User: The target is the BED-type domain-containing protein from Sulfodiicoccus acidiphilus.

Target sequence: MGSGIETMVEKLVVPTVKVACGFKVEDNELIALVGFAMAPTSREVLTKVSFWLFKINGSVLKCGICDRGPLTRKGLFLHLTRVHREEVKALVRDELTRELKKVAHAGKADLL

Starting antibody Fv, numbered sequentially along each chain: VH: EVQLVQSGAEVKKPGESLKISCKASGYTFTDYSIGWVRQMPGKGLEWMGIIPLKLSIIRYSPSFQGQVTISADKSISTAYLQWSSLKASDTAMYYCARSELSGTDFEYWGQGTLVTVSS VL: DIQMTQSPSSLSASVGDRVTITCQASQDIGKFLNWYQQKPGKAPKLLIYDASYLDTGVPSRFSGSGSGTDFTLTISSLQPEDIATYYCQQFLTPDKLTFGQGTKVEIK

Structure prediction before any mutation:
């Protein structure tokens, strides 16, 4: 099965939203999703992108994209995955592309 | 040949409004982010905020939230920084800079716009 | 907010000297740190991104290291064109970017 960057982007949307909402994504879960070789790169993507997806004003959790809130952690998860899926994908795509340029394998055809 | 060209120096009085511009060329404007950085005379760099052009997000430094407006006109590849009422303490050099859409490593910078606010 | 403290605030060194500038974060920022060079009268220039990666066209005498709270910019052999103020910048979150106060480097 040929995998492009877009397939990886799709796989990383839900984990990224999980991290943004304060839910843990364990390393073995990430390895199962993207493979051992891509797991470290994917972790960087999740971490950096997640900070765009939420705000905390005092103790109040809000959507980082549209400022909707207050939200619970689960409320934010549903909101991001249902309302902002395309924005999350755009951020994940951009950060994944940037991280792959840092990795010596950025030009390898097998992944990209 | 990525270029960010900023509008010219401004001399203003307190209470006046101002909108300065940063025109981008040599790349696809909406694939990147534009950030704004202040440098007060003889001082260091202060990040003001960022606009990822593909998205409807603007993020401000807490120090500048509510003090300035960041915006863009995608049809002319131009970002803006705007005050509704200038103060003498707004006297500074203002830079725009480009980063990757989700990144904040500013590889390309405008030449700066000097804003002087005095009575 | 995350405070970035640079040391020293200024230094003078001779051409050919090894120069070390440090940057300390008030909390763990991983490797989310960049270094910029600003020559007098000019806009800043990105030198190093993500703690250790040189930007395109940056001379190999520049290097960066560190993670967590302690970061170092090293100039292995100072050149006259390296007269500038150097800034670290953390970017852990997009609404809390901060620069260090700067380190001015001069030639003796």
């Amino acid at each position: 099965m040929g995998s492009g960057i877009e397939t990886m982007v799709e796989k990383l949307v839900v984990p990224t939203v999980k991290v943004a909402c304060g839910f843990k994504v364990e390393d073995n879960e990430l390895i199962a999703l993207v493979g051992f070789a891509m797991a470290p790169t994917s972790r960087e993507v999740l971490t950096k992108v997640s900070f765009w997806l939420f705000k905390i004003n005092g103790s109040v959790l809000k959507c980082g994209i549209c400022d909707r809130g207050p939200l619970t952690r689960k409320g934010l998860f549903l909101h991001l995955t249902r309302v902002h899926r395309e924005e999350v994908k755009a951020l994940v795509r951009d950060e994944l592309t940037r991280e792959l340029k840092k990795v010596a394998h950025a030009g390898k055809a097998d992944l990209l | 040949e990525v270029q960010l060209v900023q509008s010219g120096a401004e001399v203003k009085k307190p209470g006046e409004s101002l909108k300065i511009s940063c025109k981008a060329s040599g790349y696809t404007f909406t694939d990147y982010s534009i950030g704004w950085v202040r440098q007060m005379p003889g001082k260091g760099l202060e990040w003001m905020g960022i606009i990822p052009l593909k998205l409807s997000i603007i993020r401000y430094s807490p120090s500048f939230q509510g003090q300035v407006t960041i915006s863009a006109d995608k049809s002319i590849s131009t970002a803006y920084l705007q005050w509704s009422s200038l103060k003498a303490s707004d006297t500074a050099m203002y830079y725009c800079a480009r980063s990757e859409l989700s990144g904040t490593d500013f590889e390309y910078w405008g030449q700066g716009t000097l804003v002087t606010v005095s009575s | 907010d995350i405070q970035m403290t640079q040391s020293p605030s200024s230094l003078s060194a001779s051409v050919g000297d090894r120069v070390t500038i440090t940057c300390q974060a008030s909390q763990d920022i991983g490797k989310f740190l960049n270094w910029y060079q600003q020559k007098p009268g000019k806009a800043p220039k990105l030198l190093i991104y993500d703690a250790s990666y040189l930007d395109t066209g940056v001379p190999s005498r520049f290097s960066g290291s560190g993670s967590g709270t302690d970061f170092t910019l090293t100039i292995s052999s100072l050149q006259p064109e390296d007269i500038a103020t150097y800034y670290c910048q953390q970017f852990l979150t997009p609404d809390k970017l901060t620069f260090g106060q700067g380190t001015k480097v001069e030639i003796k």

Model: All structures and binding effects here are predictions rather than measurements, and they may be mistaken.

User: What does light F91H do?

Model: It is expected to give a stronger binder. In CDR-L3, light Phe91 only grazes the target's Lys48, whereas histidine hydrogen-bonds to it. A ring with an accepting nitrogen probably suits the lysine better than a plain hydrocarbon ring. Heavy Leu101 also gains contact with target Leu91. This design becomes the parent.

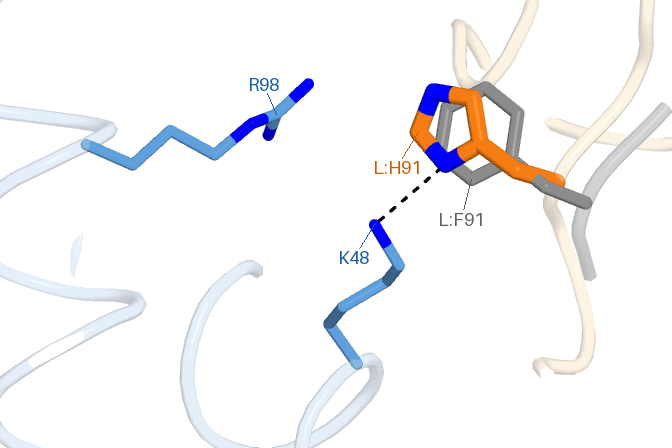
Light F91H near target Lys48 and Arg98, with the old side chain gray, the new one orange and target residues blue. Each close-up shows one of several predicted models, with close polar atoms joined by dashes; only those that persist from model to model count as bonds in the text.

User: What about light P94W, in the same loop?

Model: That design is inferior by the score, so the parent stays. Light Pro94 rests against target Phe51 and Trp52. Tryptophan keeps the Trp52 contact and hydrogen-bonds to the Phe51 backbone, but heavy Arg59 loses its bond to the target's Trp52 backbone, and heavy Ser102 its bond to the Glu95 side chain. The large ring may disturb its neighbors' fit.

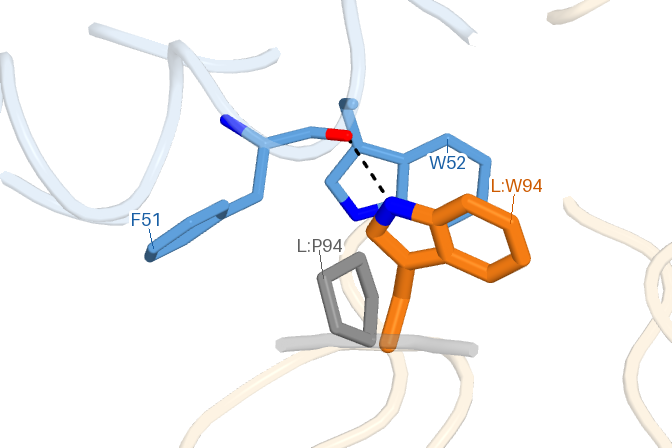
Light P94W with target Phe51 and Trp52.

User: How does heavy L55F fare?

Model: By the score it is superior, and it is carried forward. Heavy Leu55, in CDR-H2, lies against target Glu87 and Leu91. Phenylalanine keeps both and reaches Ala90 too, so the broader nonpolar side chain seems to cover this face of the helix more fully.

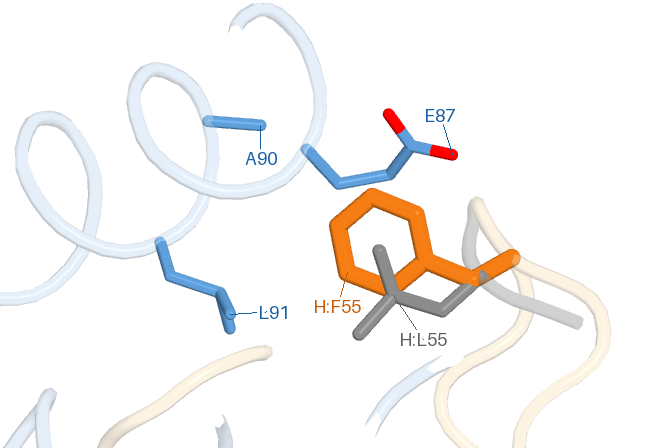
Heavy L55F with target Glu87, Ala90 and Leu91.

User: And heavy P52L/light P94Q together?

Model: The pair is expected to make a stronger binder, and this is the new parent. Heavy Leu52, in CDR-H2, touches target Trp52 as the proline did. Light Gln94 gives up proline's contact with target Phe51, stays against Trp52, and hydrogen-bonds to both the side chain and backbone of Lys48.

CDR-H3 adjusts as well. Heavy Ser102 trades its bonds to the target's Asp94 side chain and Glu95 backbone for another to Trp52, heavy Gly103 bonds through its backbone to Glu95, and heavy Thr104 meets Trp52. Since the changes come together, neither can take the credit alone.

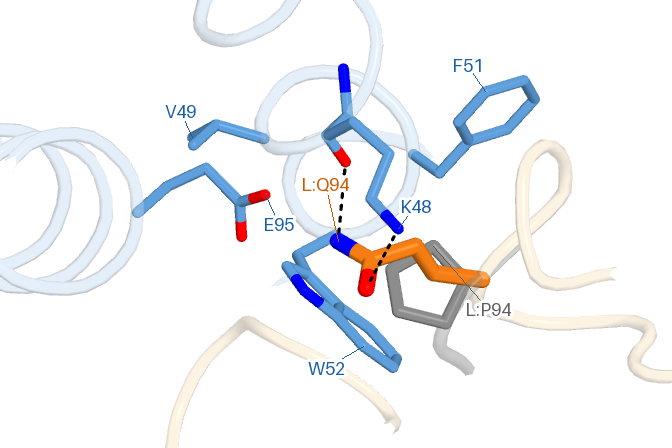
Light P94Q with target Lys48, Val49, Phe51, Trp52 and Glu95.

User: What happens with light D95N?

Model: The score is essentially level, and the parent is kept. Light Asp95, in CDR-L3, only brushes target Phe51 and Trp52. Asparagine settles against Phe51, but neither that contact nor the removal of the charge seems to matter much.

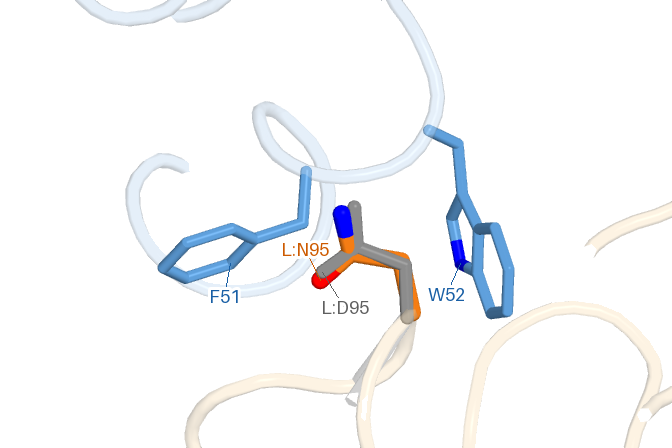
Light D95N with target Phe51 and Trp52.

User: What does heavy R59E do?

Model: It is expected to be a much weaker binder and is not kept. Heavy Arg59, in CDR-H2, hydrogen-bonds to the backbone of target Trp52 and Gly64 while lying alongside Lys55. Glutamate removes the like-charge pairing with that lysine, but forms no salt bridge to it and cannot donate hydrogen bonds to backbone carbonyls. It still touches Trp52 and Lys55, and adds Phe51. Losing the backbone anchors probably contributes, as may the loss of the bonds from heavy Ser102's side chain to target Trp52 and from heavy Gly103 to Glu95.

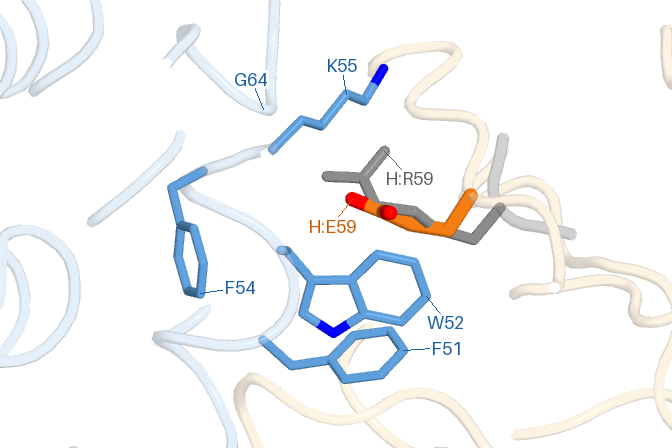
Heavy R59E with target Phe51, Trp52, Phe54, Lys55 and Gly64.

User: And heavy R59Y?

Model: This design is inferior by the score, so arginine stays. Tyrosine preserves the bonds to the target's Trp52 and Gly64 backbone, with no positive charge beside Lys55, so its own contacts do not explain the drop. The cost may lie elsewhere: the same heavy Ser102 and Gly103 bonds disappear, and light Gln94 lets go of the target's Lys48 backbone. A new salt bridge from heavy Glu100 to target Lys101 apparently does not compensate.

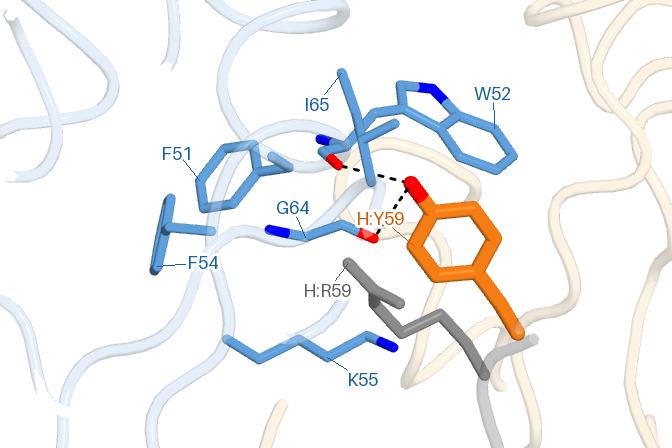
Heavy R59Y with target Phe51, Trp52, Phe54, Lys55, Gly64 and Ile65.

User: What about light D55N?

Model: Predicted binding is about the same, and the parent stands. This CDR-L2 position makes no lasting contact with the target as either aspartate or asparagine, which probably explains the indifference.

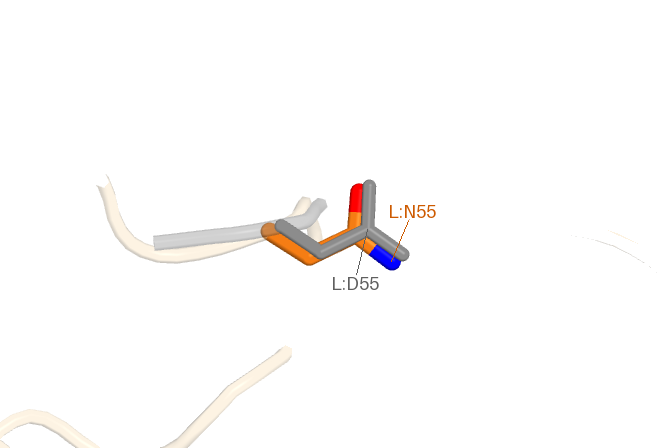
Light D55N, with no target residue near enough to be drawn.

User: How does heavy S102W turn out?

Model: It is far inferior by the score and is discarded. Heavy Ser102, in CDR-H3, bonds through its backbone to target Trp52 and Asp94, and through its hydroxyl to Trp52 and Glu95. Tryptophan leans on target Leu91 and Asp94 but makes none of those bonds, and heavy Gly103 loses Glu95 too. The likely reading is that a bulky ring cannot fit where the small serine links the target's helices.

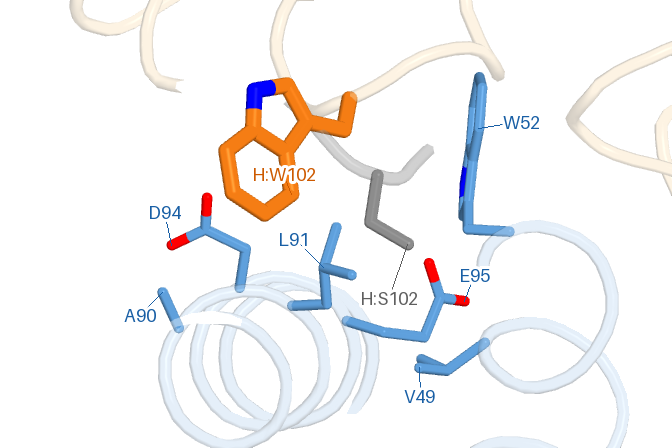
Heavy S102W with target Val49, Trp52, Ala90, Leu91, Asp94 and Glu95.

User: What comes of light K31R?

Model: The score hardly moves, so lysine is retained. In CDR-L1, light Lys31 forms salt bridges with target Glu44 and Glu99, close to the like-charged Lys102. Arginine reproduces this arrangement, suggesting that either positive side chain serves.

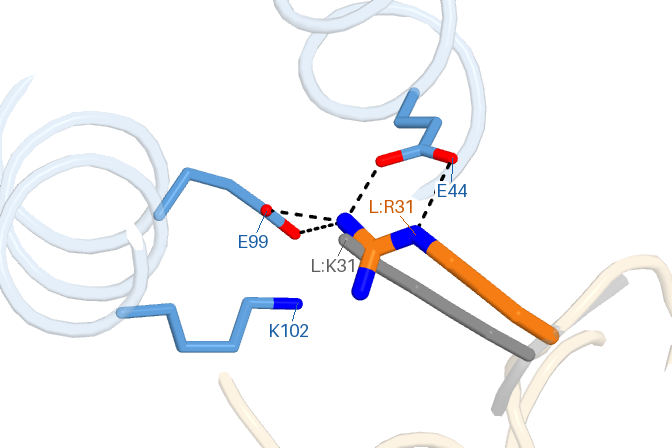
Light K31R with target Glu44, Glu99 and Lys102.

User: And heavy S102T?

Model: A weaker binder is expected, and serine stays. Threonine still hydrogen-bonds to target Asp94 and Glu95, but it now merely touches Trp52, along with Leu91. Heavy Gly103 also loses target Glu95, and light Gln94 its bond to the Lys48 side chain. Even an added methyl group may crowd this site, though the hydroxyl probably helps limit the damage relative to tryptophan.

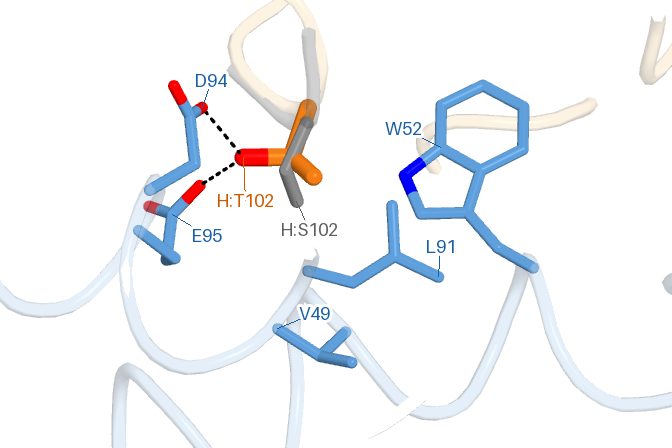
Heavy S102T with target Val49, Trp52, Leu91, Asp94 and Glu95.

User: What does light Q94K do?

Model: By the score it is far inferior, so the parent is unchanged. Lysine lies against target Lys48, Phe51 and Trp52, but lacks glutamine's hydrogen bonds to Lys48. An amide can both donate and accept, whereas lysine only donates and brings a positive charge toward another lysine, a plausible source of the penalty. Light Asp50 gains a salt bridge to target Lys48, but heavy Ser102's hydroxyl loses Trp52 and heavy Gly103 loses Glu95.

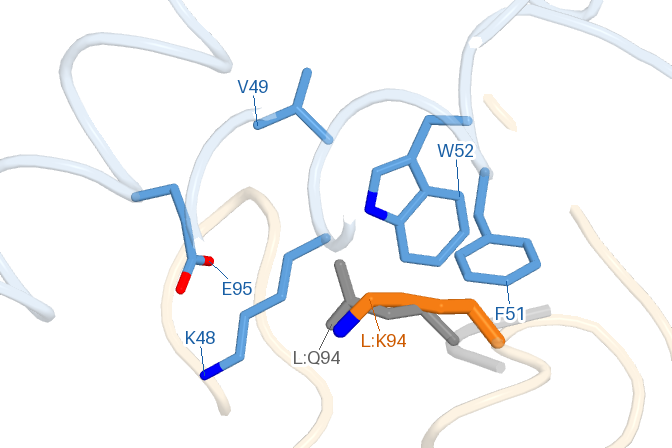
Light Q94K with target Lys48, Val49, Phe51, Trp52 and Glu95.

User: How about heavy L101K?

Model: It is expected to bind about as well as the parent, and is not adopted. Heavy Leu101, in CDR-H3, touches target Leu91 and Asp94. Lysine keeps only Asp94, without forming a salt bridge. Heavy Glu100 gains one with target Lys101, while heavy Ser102's hydroxyl moves from target Trp52 and Glu95 to Asp94. These gains and losses may roughly cancel.

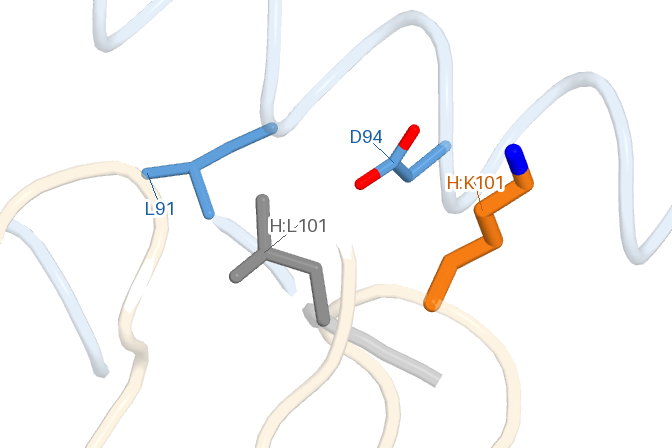
Heavy L101K with target Leu91 and Asp94.

User: What is the effect of light D50W?

Model: The design is expected to be a far weaker binder, and aspartate is kept. Light Asp50, in CDR-L2, forms salt bridges with target Arg98 and Lys102, despite the nearby Glu99. Tryptophan touches Glu44 and Lys102 but cannot pair with a charge. Bonds from heavy Gly103 to target Glu95 and from the light His91 backbone to target Lys48 also vanish. Both the missing charge and the added bulk could be responsible.

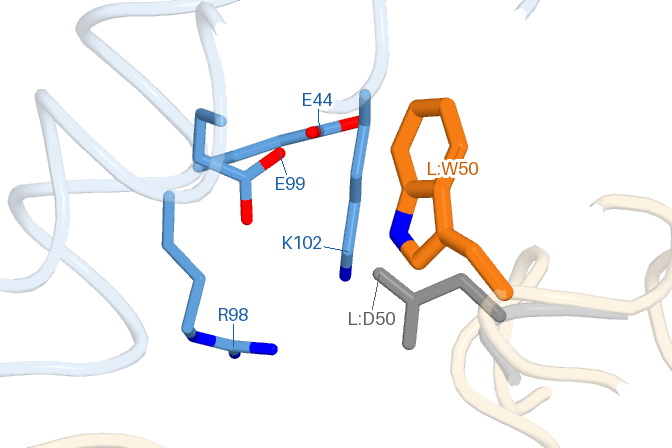
Light D50W with target Glu44, Arg98, Glu99 and Lys102.

User: And heavy R59M?

Model: It is inferior by the score, leaving the parent in place. Methionine rests against target Phe51, Trp52 and Lys55 but makes none of arginine's bonds to the backbone. As with glutamate and tyrosine, heavy Ser102's hydroxyl loses target Trp52 and heavy Gly103 loses Glu95. Arginine may therefore help hold the whole antibody in position. Methionine's contacts resemble glutamate's, so the larger penalty for glutamate may come from its charge.

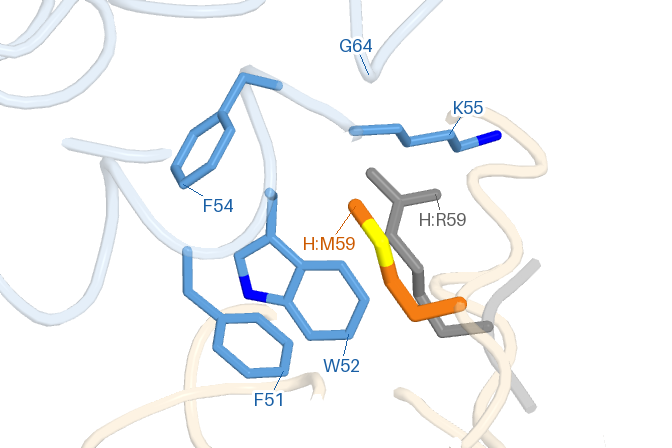
Heavy R59M with target Phe51, Trp52, Phe54, Lys55 and Gly64.

User: Which design is best overall?

Model: The current parent, carrying heavy P52L/L55F and light F91H/P94Q. It is far superior to the start by the score, and its interface is predicted with confidence.

Final sequence: VH: EVQLVQSGAEVKKPGESLKISCKASGYTFTDYSIGWVRQMPGKGLEWMGIILLKFSIIRYSPSFQGQVTISADKSISTAYLQWSSLKASDTAMYYCARSELSGTDFEYWGQGTLVTVSS VL: DIQMTQSPSSLSASVGDRVTITCQASQDIGKFLNWYQQKPGKAPKLLIYDASYLDTGVPSRFSGSGSGTDFTLTISSLQPEDIATYYCQQHLTQDKLTFGQGTKVEIK

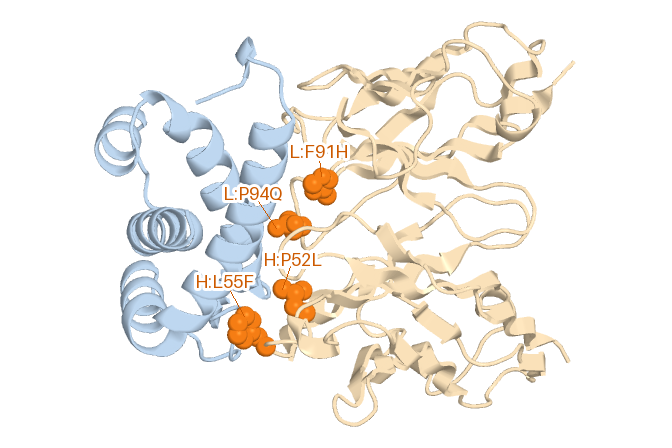
The whole final complex, with the target pale blue, the binder pale orange and side chains that differ from the start as orange spheres.

User: What does this target want from a binder?

Model: The predictions favor surrounding target Trp52 with nonpolar contacts, here from heavy Ile50, Leu52 and Thr104, and anchoring the target's Trp52 and Gly64 backbone with heavy Arg59. They favor a small serine at heavy 102, bonded to target Trp52, Asp94 and Glu95. Next to it, heavy Gly103's bond to target Glu95 is missing from every lower-scoring variant of the final design, though that does not prove it is the cause.

Phenylalanine at heavy 55 suits the target's Ala90 and Leu91 patch. Target Lys48 appears to prefer neutral hydrogen-bonding partners at light 91 and 94, such as histidine and glutamine. Charges are best kept matched, with light Asp50 and heavy Asp105 facing target Arg98, light Asp50 also facing Lys102, and lysine or arginine at light 31 facing target Glu44 and Glu99.

Light 55, light 95 and heavy 101 tolerate the changes tried. The predictions argue against enlarging heavy Ser102, putting tryptophan at light 50 or 94, placing lysine at light 94, and replacing heavy Arg59, especially with glutamate.